The target was a HEAT repeat domain-containing protein from Lachnoclostridium.

Target sequence: MKVQRKEGLSMFGIGGSTEEKMQHLVRKKQWEKLRGKYLYSDANTRICLAKACGDSKSDESVNLLLAILEGNEEEVQIAALSALGKVGTDHVTSTLHLLLEKVPSENSKLRDAVLNSLNQIRNR

Starting nanobody, numbered sequentially along the chain: QVQLVESGGGLVQVGGSLRLSCVVSGSNFALSSVGWYRQAPGKRREMVADITMLDRIKYAGSVKGRFTISRDNAKKTSYLQMNNVKPEDTGVYYCRLPRSRDYWGQGTQVTVSS

A model of the two together, with the target as the first chain:
Amino acid sequence: MKVQRKEGLSMFGIGGSTEEKMQHLVRKKQWEKLRGKYLYSDANTRICLAKACGDSKSDESVNLLLAILEGNEEEVQIAALSALGKVGTDHVTSTLHLLLEKVPSENSKLRDAVLNSLNQIRNR
Amino acid sequence: QVQLVESGGGLVQVGGSLRLSCVVSGSNFALSSVGWYRQAPGKRREMVADITMLDRIKYAGSVKGRFTISRDNAKKTSYLQMNNVKPEDTGVYYCRLPRSRDYWGQGTQVTVSS
């Protein structure tokens, strides 16, 4: 097992082998395996999935991130929004603008994540 | 903990109208899809209507044109407006938050009488 500094989810026992497998599947563009194995997993695993998708600029990565975003845990949603900022395209920009209209103004954490993702896409 | 509470069910005459509500707590509702399903006695639970976080809507063919799904993100609520109801609309209606982990309400009974 390689020695790596843990980042959040790795600290919870889903460490190197799961992250390495996700990264491997992303590099091999095995999107249906990623979706089948991890999309309905626990929140920590889905955060790792979102980070892994953020390493690949492709329509499939964006689609999987949008699926992760439609979940119901805020910390997972924020991770997906961060990854969309890295890999998103014009279609994602339209989606994020619509989300700004739909997220209540009192949820500033989520609104800021959407705005940051939009800014990141715009400044690429 | 995510909880979904349906309300608004009851007895309605054929051709009448009824509005169901689903209040969601413990979730960031705005970014979730919401679905309505129903189950008649002796039948499988079936999709009735679905609305995504982007307000994209799908209906079962049997209810298209008669039912309307909507959402109010500020109130964390989805509505199912049932118009021109038919006897086959009788059943227990459930709301659902799909993806991640499926969350279901306990259901609300709708009974269509002649």
């Amino acid at each position: 097992m390689k020695v790596q500094r843990k980042e959040g989810l790795s600290m919870f026992g889903i460490g190197g082998s799961t992250e390495e497998k996700m990264q491997h599947l992303v590099r091999k563009k095995q999107w249906e395996k990623l979706r089948g194995k991890y999309l309905y997993s626990d929140a920590n695993t889905r955060i790792c999935l979102a980070k892994a998708c953020g390493d690949s600029k492709s329509d499939e990565s964006v689609n999987l991130l949008l699926a992760i975003l439609e979940g119901n845990e805020e910390e997972v949603q924020i991770a997906a929004l961060s990854a969309l900022g890295k890999v998103g395209t014009d279609h994602v920009t339209s989606t994020l603008h619509l989300l700004l209209e739909k997220v209540p103004s009192e949820n500033s954490k989520l609104r800021d994540a959407v705005l940051n993702s939009l800014n990141q896409i715009r400044n690429r | 903990q995510v909880q979904l509470v349906e309300s608004g069910g009851g007895l309605v005459q054929v051709g009448g109208s009824l509005r169901l509500s689903c209040v969601v707590s413990g979730s960031n509702f705005a970014l979730s899809s919401v679905g309505w399903y129903r189950q008649a006695p002796g039948k499988r639970r079936e999709m009735v209507a679905d609305i995504t976080m982007l307000d994209r809507i799908k209906y079962a063919g049997s209810v298209k044109g008669r039912f309307t799904i909507s959402r109010d993100n500020a109130k964390k609520t989805s509505y199912l407006q049932m118009n021109n109801v038919k006897p086959e609309d009788t059943g227990v209606y459930y709301c659902r938050l799909p993806r991640s982990r499926d969350y279901w309400g306990q259901g609300t009974q709708v009974t269509v009488s002649s």

Every structure and binding outcome here was predicted by a computer model, and none was measured.

## Variant 1: N28T

We begin in the binder's CDR1 with N28T. Asn28 had hydrogen-bonded to the target's Gln77 and rested against both Gln77 and Leu110. The variant scored above the starting design and became the parent sequence. Thr28 kept the hydrogen bond and the Leu110 contact while reaching target Glu74, and the binder's Pro98 backbone gained a bond to target Asn72. Threonine probably suited the spot because it paired a hydroxyl with a methyl group for packing.

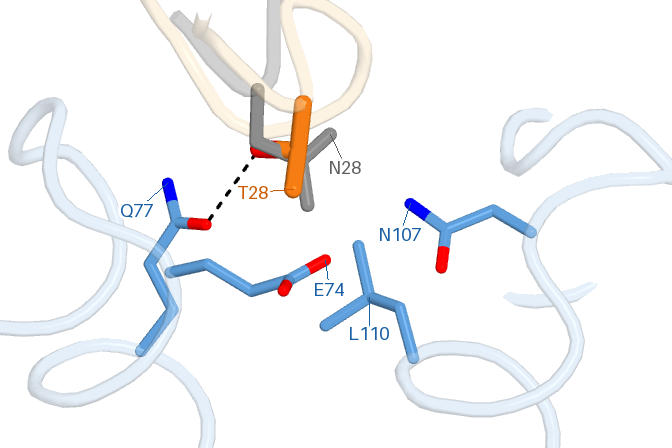
N28T beside target Glu74, Gln77, Asn107 and Leu110, with the old side chain in gray, the new one in orange and target residues in blue. These views use one predicted model apiece and draw its polar contacts as dashes; a bond that most other predictions lack is treated as absent in the text.

## Variant 2: A30I

Two residues along, A30I enlarged an alanine that lay against the target's Val103. Predicted affinity was far lower, and the model could no longer place the nanobody with confidence. That left no new contacts to inspect, but a space that fitted a methyl group may have been too tight for branched isoleucine.

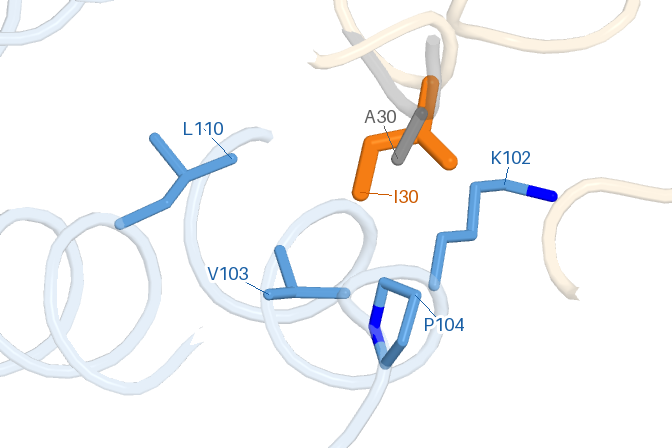
A30I with target Lys102, Val103, Pro104 and Leu110.

## Variant 3: T52G

In CDR2, T52G removed a side chain that only grazed the target's Glu70. It scored about level with the parent sequence and was not kept. Gly52 stayed peripheral. The binder's Ser33 traded its hydrogen bond to Glu70 for packing, the Met53 backbone bonded to Glu70 instead, and Leu54 reached target Leu98. The threonine side chain apparently contributed little.

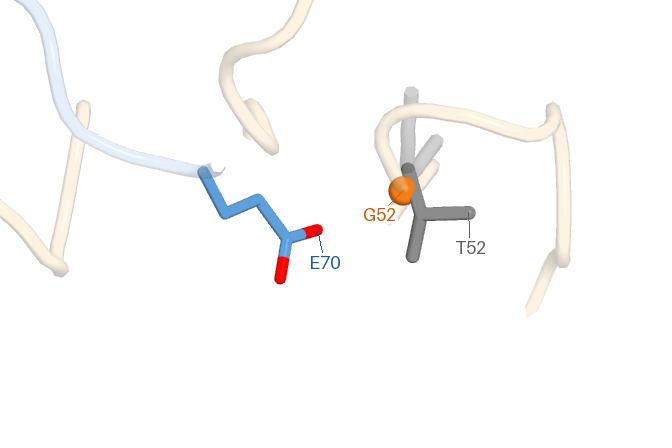
T52G next to target Glu70.

## Variant 4: D55E

The binder's Asp55, also in CDR2, formed a salt bridge with target Lys102, and D55E lengthened it by one carbon. By the model, this variant was less likely to bind. Glu55 retained the bridge and even packed against the lysine, so the contacts did not explain the drop. Holding a more flexible side chain still may have carried a cost.

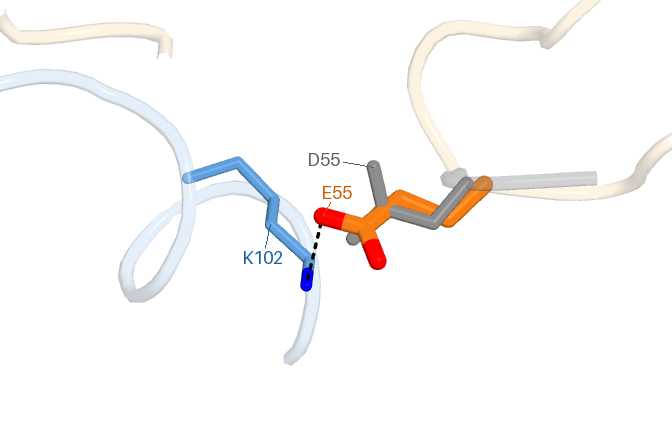
D55E and target Lys102.

## Variant 5: S100Y

Over in CDR3, S100Y replaced a serine that hydrogen-bonded to target Arg46 and touched both Arg46 and Tyr40. Predicted affinity was essentially unchanged, and the parent sequence stayed. Tyr100 gave up Arg46 and lay along target Tyr40, Ser41 and Asp42, with a few contacts shifting elsewhere. The ring's broader packing may have roughly repaid the lost hydrogen bond.

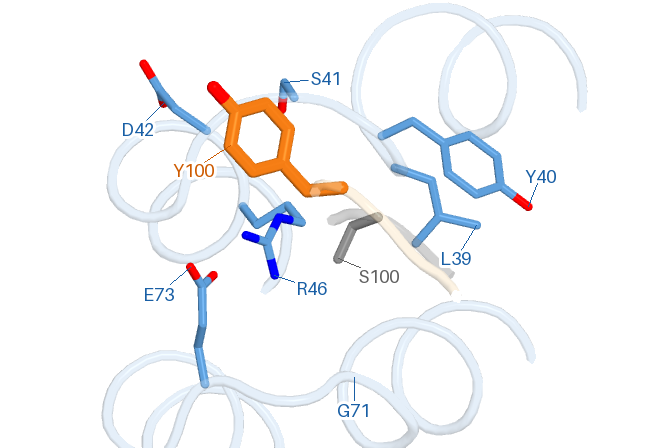
S100Y among target residues including Tyr40, Ser41, Asp42 and Arg46.

## Variant 6: L31F

Back in CDR1, Leu31 sat in a largely hydrophobic pocket formed by the target's Leu69, Gln77, Leu99, Val103 and Leu110. L31F put an aromatic ring there. Predicted affinity was higher, and the substitution joined N28T in the parent sequence.

Phe31 kept all those neighbours and also reached target Val114. The binder's Ser27 gained a hydrogen bond to the backbone of target Asn72, although its Ala30, Ser32 and Met53 gave up contacts. Most likely, the larger ring filled the pocket more completely.

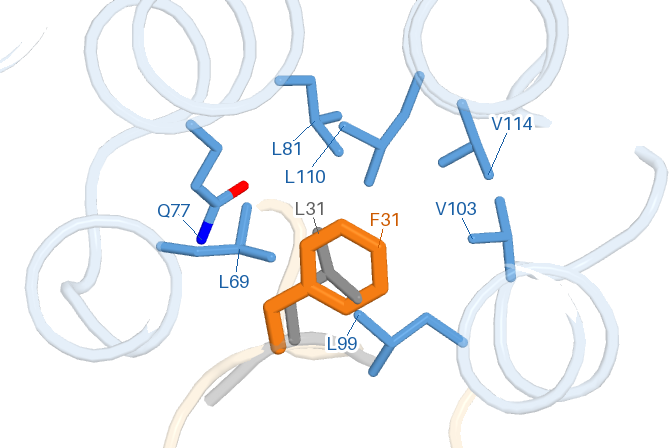
L31F amid target Leu69, Gln77, Leu81, Leu99, Val103, Leu110 and Val114.

## Variant 7: L54G

L54G stripped the side chain from a CDR2 leucine that leaned on the target's Leu99. The variant scored far below the parent sequence, and no reliable bound arrangement emerged. Leu99 also bordered the binder's Phe31, so Leu54 may have helped to cover the same hydrophobic patch. Glycine could also have loosened the loop.

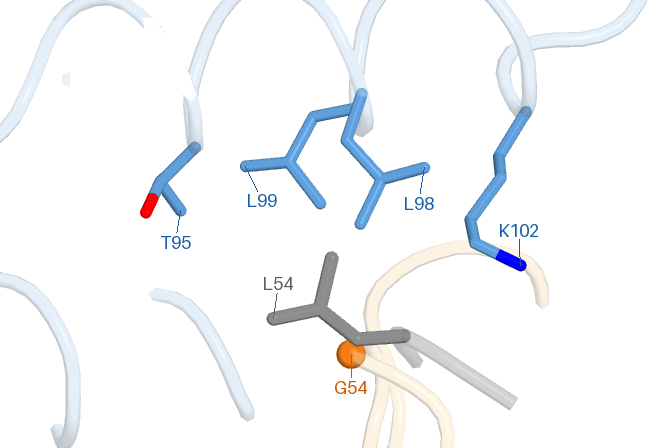
L54G with target Thr95, Leu98, Leu99 and Lys102.

## Variant 8: S100V

S100V returned to the CDR3 serine, which both touched and hydrogen-bonded to target Arg46. The model judged this variant less likely to bind. Val100 still packed against Arg46 but had no hydroxyl to offer it. Unlike tyrosine, valine was presumably too small to make up the loss on neighbouring surface.

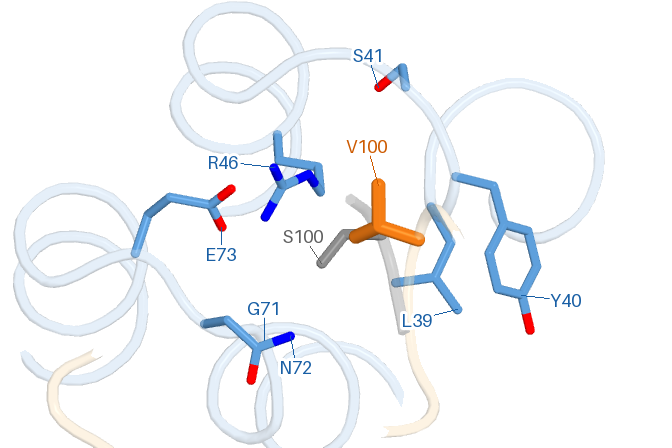
S100V near target Tyr40, Ser41, Arg46 and their neighbours.

## Variant 9: T52I

T52I placed a larger, nonpolar side chain where the binder's Thr52 just brushed target Glu70. It scored below the parent sequence. Ile52 hardly engaged Glu70 either, while the binder's Ser32 and Met53 gained contacts and a backbone bond to target Asn72 moved from Pro98 to Arg99. These shifts gave no clear explanation. Since glycine had been tolerated, greasy bulk beside a charged residue may have been the trouble.

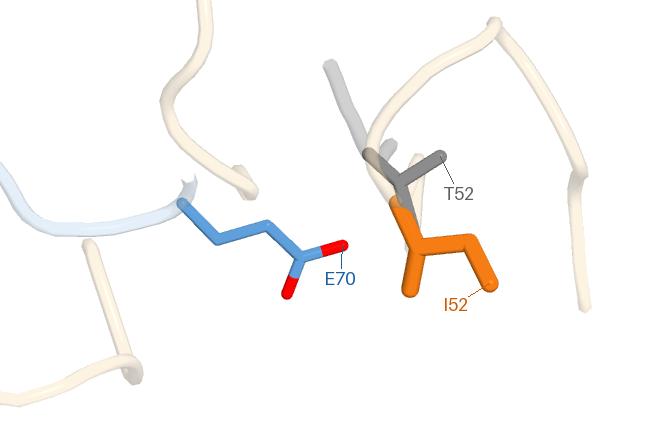
T52I beside target Glu70.

## Variant 10: S100M

With S100M, a long, flexible side chain replaced the CDR3 serine that bonded to target Arg46. Predicted affinity came out lower. Met100 touched target Leu39 and Arg46 without the hydrogen bond, and the binder's Arg101 backbone lost its bond to target Asn72. As with valine, the nonpolar contact seemed too modest to replace a polar one.

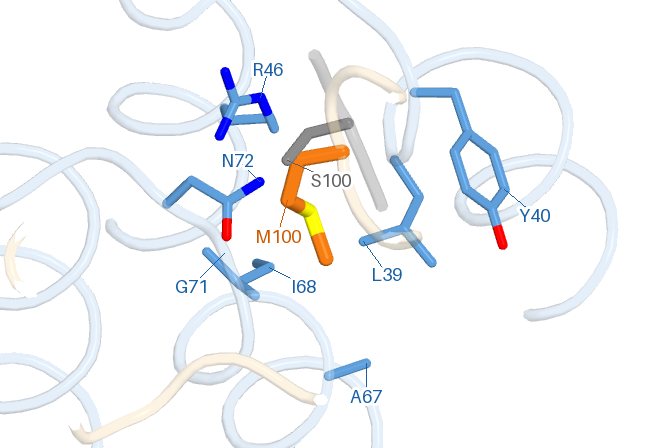
S100M among target residues including Leu39, Tyr40, Arg46 and Asn72.

## Variant 11: R99Y

Next door in CDR3, Arg99 made a salt bridge with target Glu70, and R99Y exchanged it for an uncharged ring. The result was far less likely to bind, by the model. Tyr99 settled against target Tyr40. The binder's Arg101 lost its backbone bond to target Asn72, and framework Asn73 parted from target Pro104. This variant alone could not separate the loss of the bridge from the burden of fitting a rigid ring.

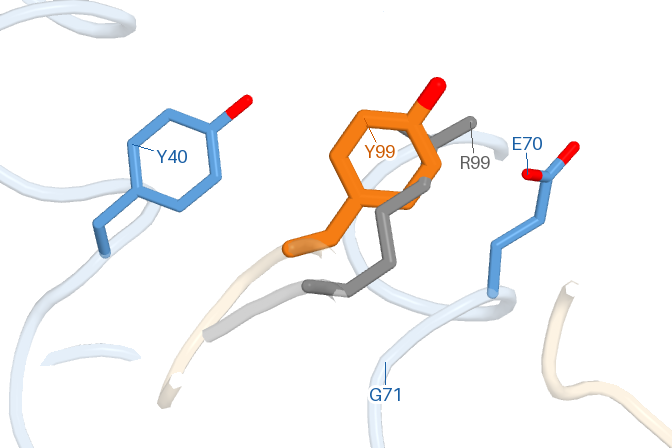
R99Y with target Tyr40, Glu70 and Gly71.

## Variant 12: M53L

M53L swapped one hydrophobic residue for another in CDR2, where Met53 lay across the target's Glu70 and Leu99. Predicted affinity fell far below that of the parent sequence. Leu53 touched the same residues, though in CDR3 Ser100 stopped packing against target Arg46 and Arg101 lost its bond to target Asn72. The local contacts did not account for so large a fall. Perhaps slender methionine fitted where a branched chain could not sit comfortably.

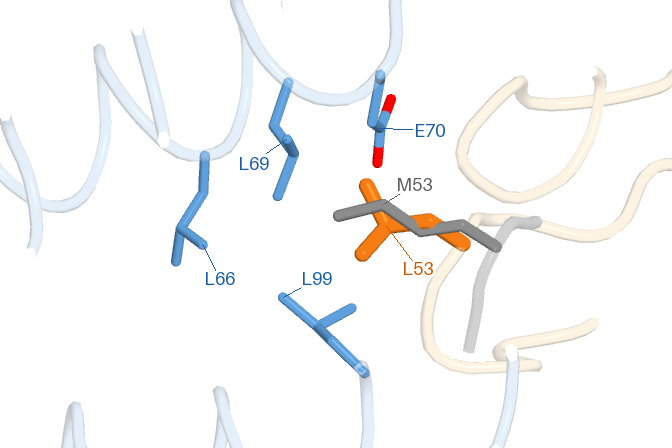
M53L with target Leu66, Leu69, Glu70 and Leu99.

## Variant 13: R99E

R99E reversed the charge of the CDR3 arginine paired with target Glu70. This variant scored below the parent sequence. Glu99 touched target Gly71, and the binder's Ser32 and Met53 gained contacts, but Ser27, Ser32 and Pro98 all lost hydrogen bonds to target Asn72. An acid near Glu70 may have been repelled, disturbing the fit along that target loop.

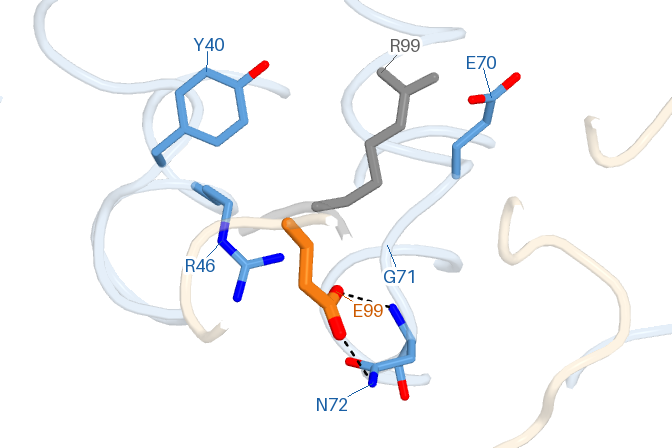
R99E with target Tyr40, Arg46, Glu70, Gly71 and Asn72.

## Variant 14: R99G

R99G removed that same side chain altogether, and with it the salt bridge to target Glu70. Predicted affinity was far higher, and the parent sequence became N28T/L31F/R99G.

Gly99 itself only skimmed target Tyr40. The gains appeared in CDR1, where the backbones of Phe31 and Ser32 both hydrogen-bonded to the backbone of target Gly71, and Ala30 regained target Val103. A few contacts from the binder's Thr28, Ser100 and Arg101 were lost. The likely reading was that glycine, being small and flexible, let the binder seat against the target loop in a way that arginine, tyrosine and glutamate did not, and that this outweighed the salt bridge.

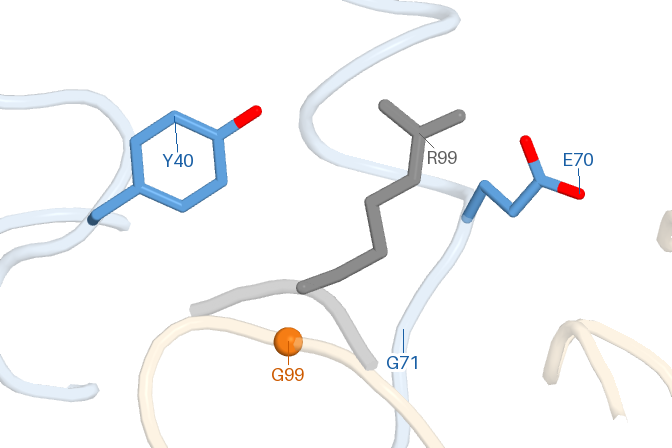
R99G beside target Tyr40, Glu70 and Gly71.

## Variant 15: F31D

The binder's Phe31 now bonded through its backbone to target Gly71, while its ring contacted Leu69, Gln77, Leu99, Val103, Leu110 and Val114. F31D replaced it with a short acid. The variant scored far below the parent sequence, and the model found no convincing way to dock it. Burying a charge among those nonpolar side chains was probably too costly.

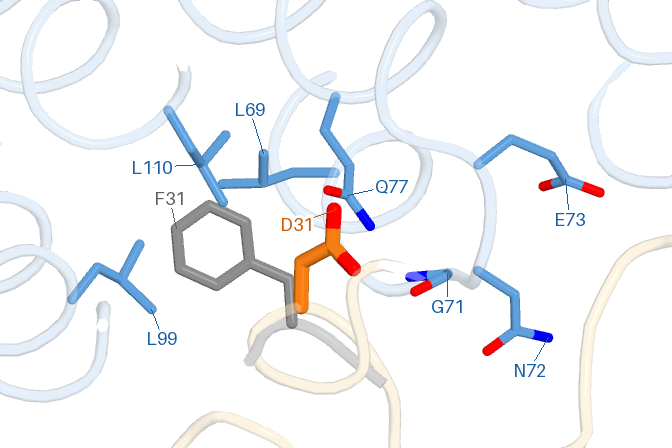
F31D laid onto the parent's pose, with target residues including Leu69, Gln77, Leu99 and Leu110.

## Variant 16: F31E

F31E put a longer acid in place of the same pocket-filling ring. Predicted affinity was again far lower, with no trustworthy complex to examine. The extra carbon apparently left the problem unchanged, because a carboxylate would still have to shed its water with no positive partner in the pocket.

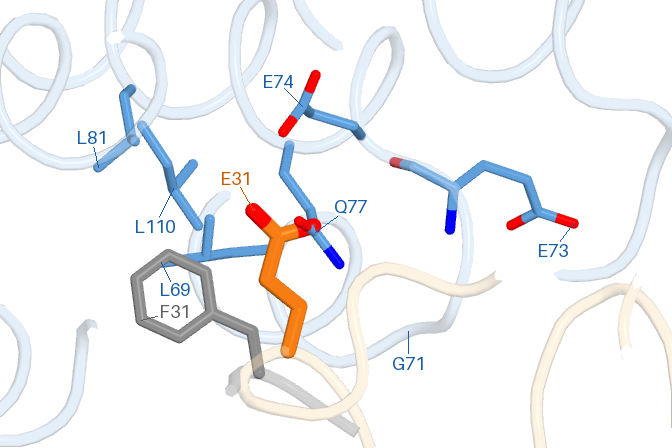
F31E overlaid on the parent's pose, with target residues including Leu69, Gln77, Leu81 and Leu110.

## Variant 17: F31L

F31L restored the original leucine where the binder's phenylalanine had reached target Leu69 and Val114. By the model, it was far less likely to bind. Leu31 kept target Gln77, Leu99, Val103 and Leu110 but missed Leu69 and Val114. Its backbone bonded to Gln77 instead of Gly71, and the binder's Ser32 and Met53 lost their backbone bonds to target Gly71 and Glu70. Hydrophobicity alone seemed insufficient, and the ring may also have positioned the surrounding backbone.

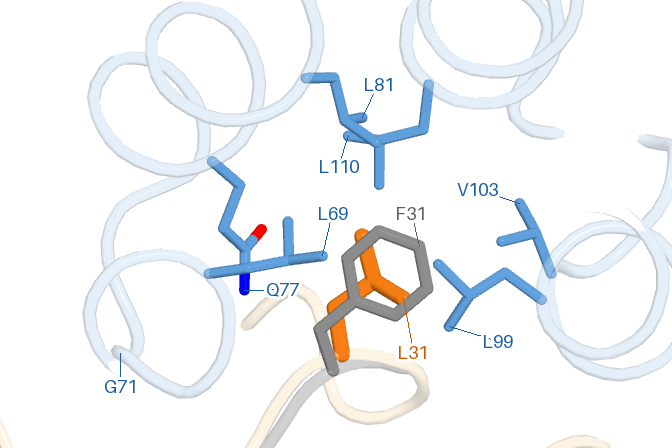
F31L amid target Leu69, Gly71, Gln77, Leu81, Leu99, Val103 and Leu110.

## Variant 18: T28N

T28N was another reversion, at the CDR1 threonine that touched target Glu74 and hydrogen-bonded to Gln77. It scored far below the parent sequence. Asn28 kept the Gln77 bond but packed against target Leu110 instead of Glu74. The binder's Ala30 left target Val103, and Phe31 and Ser32 lost their backbone pairing with target Gly71. Threonine's branched shape therefore probably helped to hold CDR1 in register.

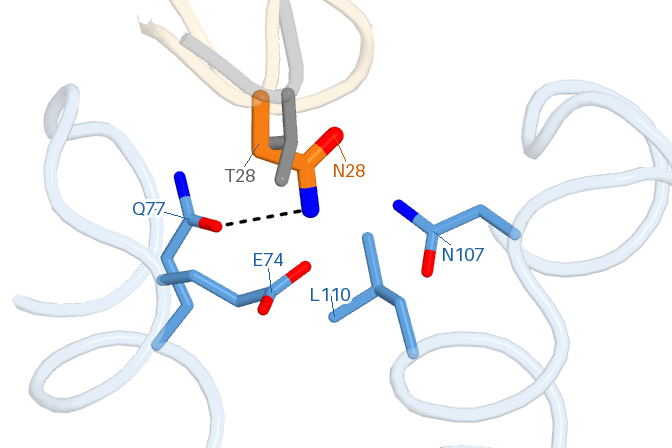
T28N with target Glu74, Gln77, Asn107 and Leu110.

## Variant 19: S27N

S27N enlarged the CDR1 serine that hydrogen-bonded to the backbone of target Asn72. Predicted affinity was much lower, so the parent sequence stood. Asn27 scarcely met Asn72, and the binder's backbone bonds from Phe31 and Ser32 to target Gly71, and from Met53 to target Glu70, disappeared. The longer amide likely could not reproduce serine's geometry, and the mismatch seemed to spread along the interface.

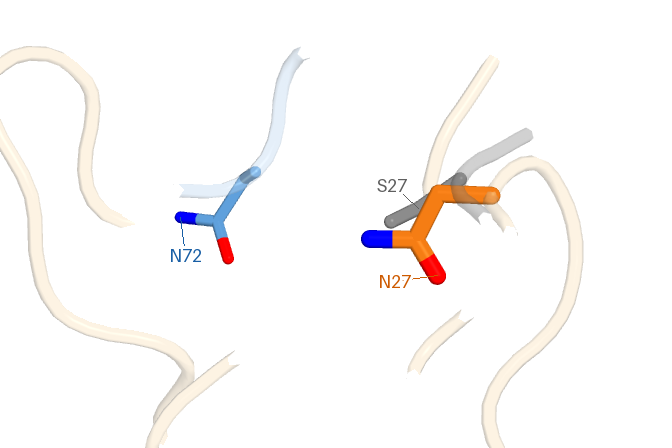
S27N next to target Asn72.

## The resulting design

The best design was variant 14, N28T/L31F/R99G, which scored far above the starting nanobody and had a confidently predicted interface.

Final sequence: QVQLVESGGGLVQVGGSLRLSCVVSGSTFAFSSVGWYRQAPGKRREMVADITMLDRIKYAGSVKGRFTISRDNAKKTSYLQMNNVKPEDTGVYYCRLPGSRDYWGQGTQVTVSS

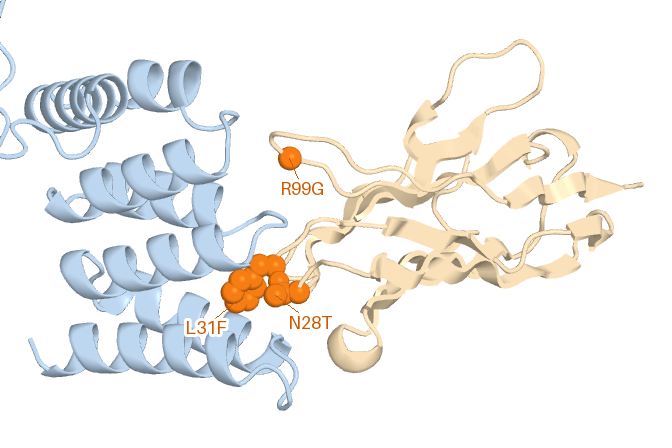
The whole final complex, with the target in pale blue, the binder in pale orange and the N28T/L31F/R99G positions as orange spheres.

So what did this target want from a binder? The predictions favored phenylalanine at binder position 31, filling the pocket lined by target Leu69, Leu99, Val103, Leu110 and Val114. They favored compact CDR1 residues around it, namely Ser27 to bond to target Asn72, Thr28 to meet Glu74 and Gln77, and Ala30 against Val103. Together with glycine at binder position 99, these accompanied a backbone pairing between CDR1 and target Gly71.

In CDR2, the model preferred unbranched Met53 and hydrophobic Leu54 over target Leu99, with the short acid Asp55 facing Lys102. In CDR3, Ser100 supplied a hydroxyl for target Arg46, and tyrosine was the only replacement tried that matched it.

The predictions argued against an acid or a smaller hydrophobe at binder position 31, added bulk at 27, 30 or 52, glycine at 54, and valine or methionine at 100. They also argued against a large side chain at 99, even one that made a salt bridge, where leaving room for the backbones to meet appeared to matter more.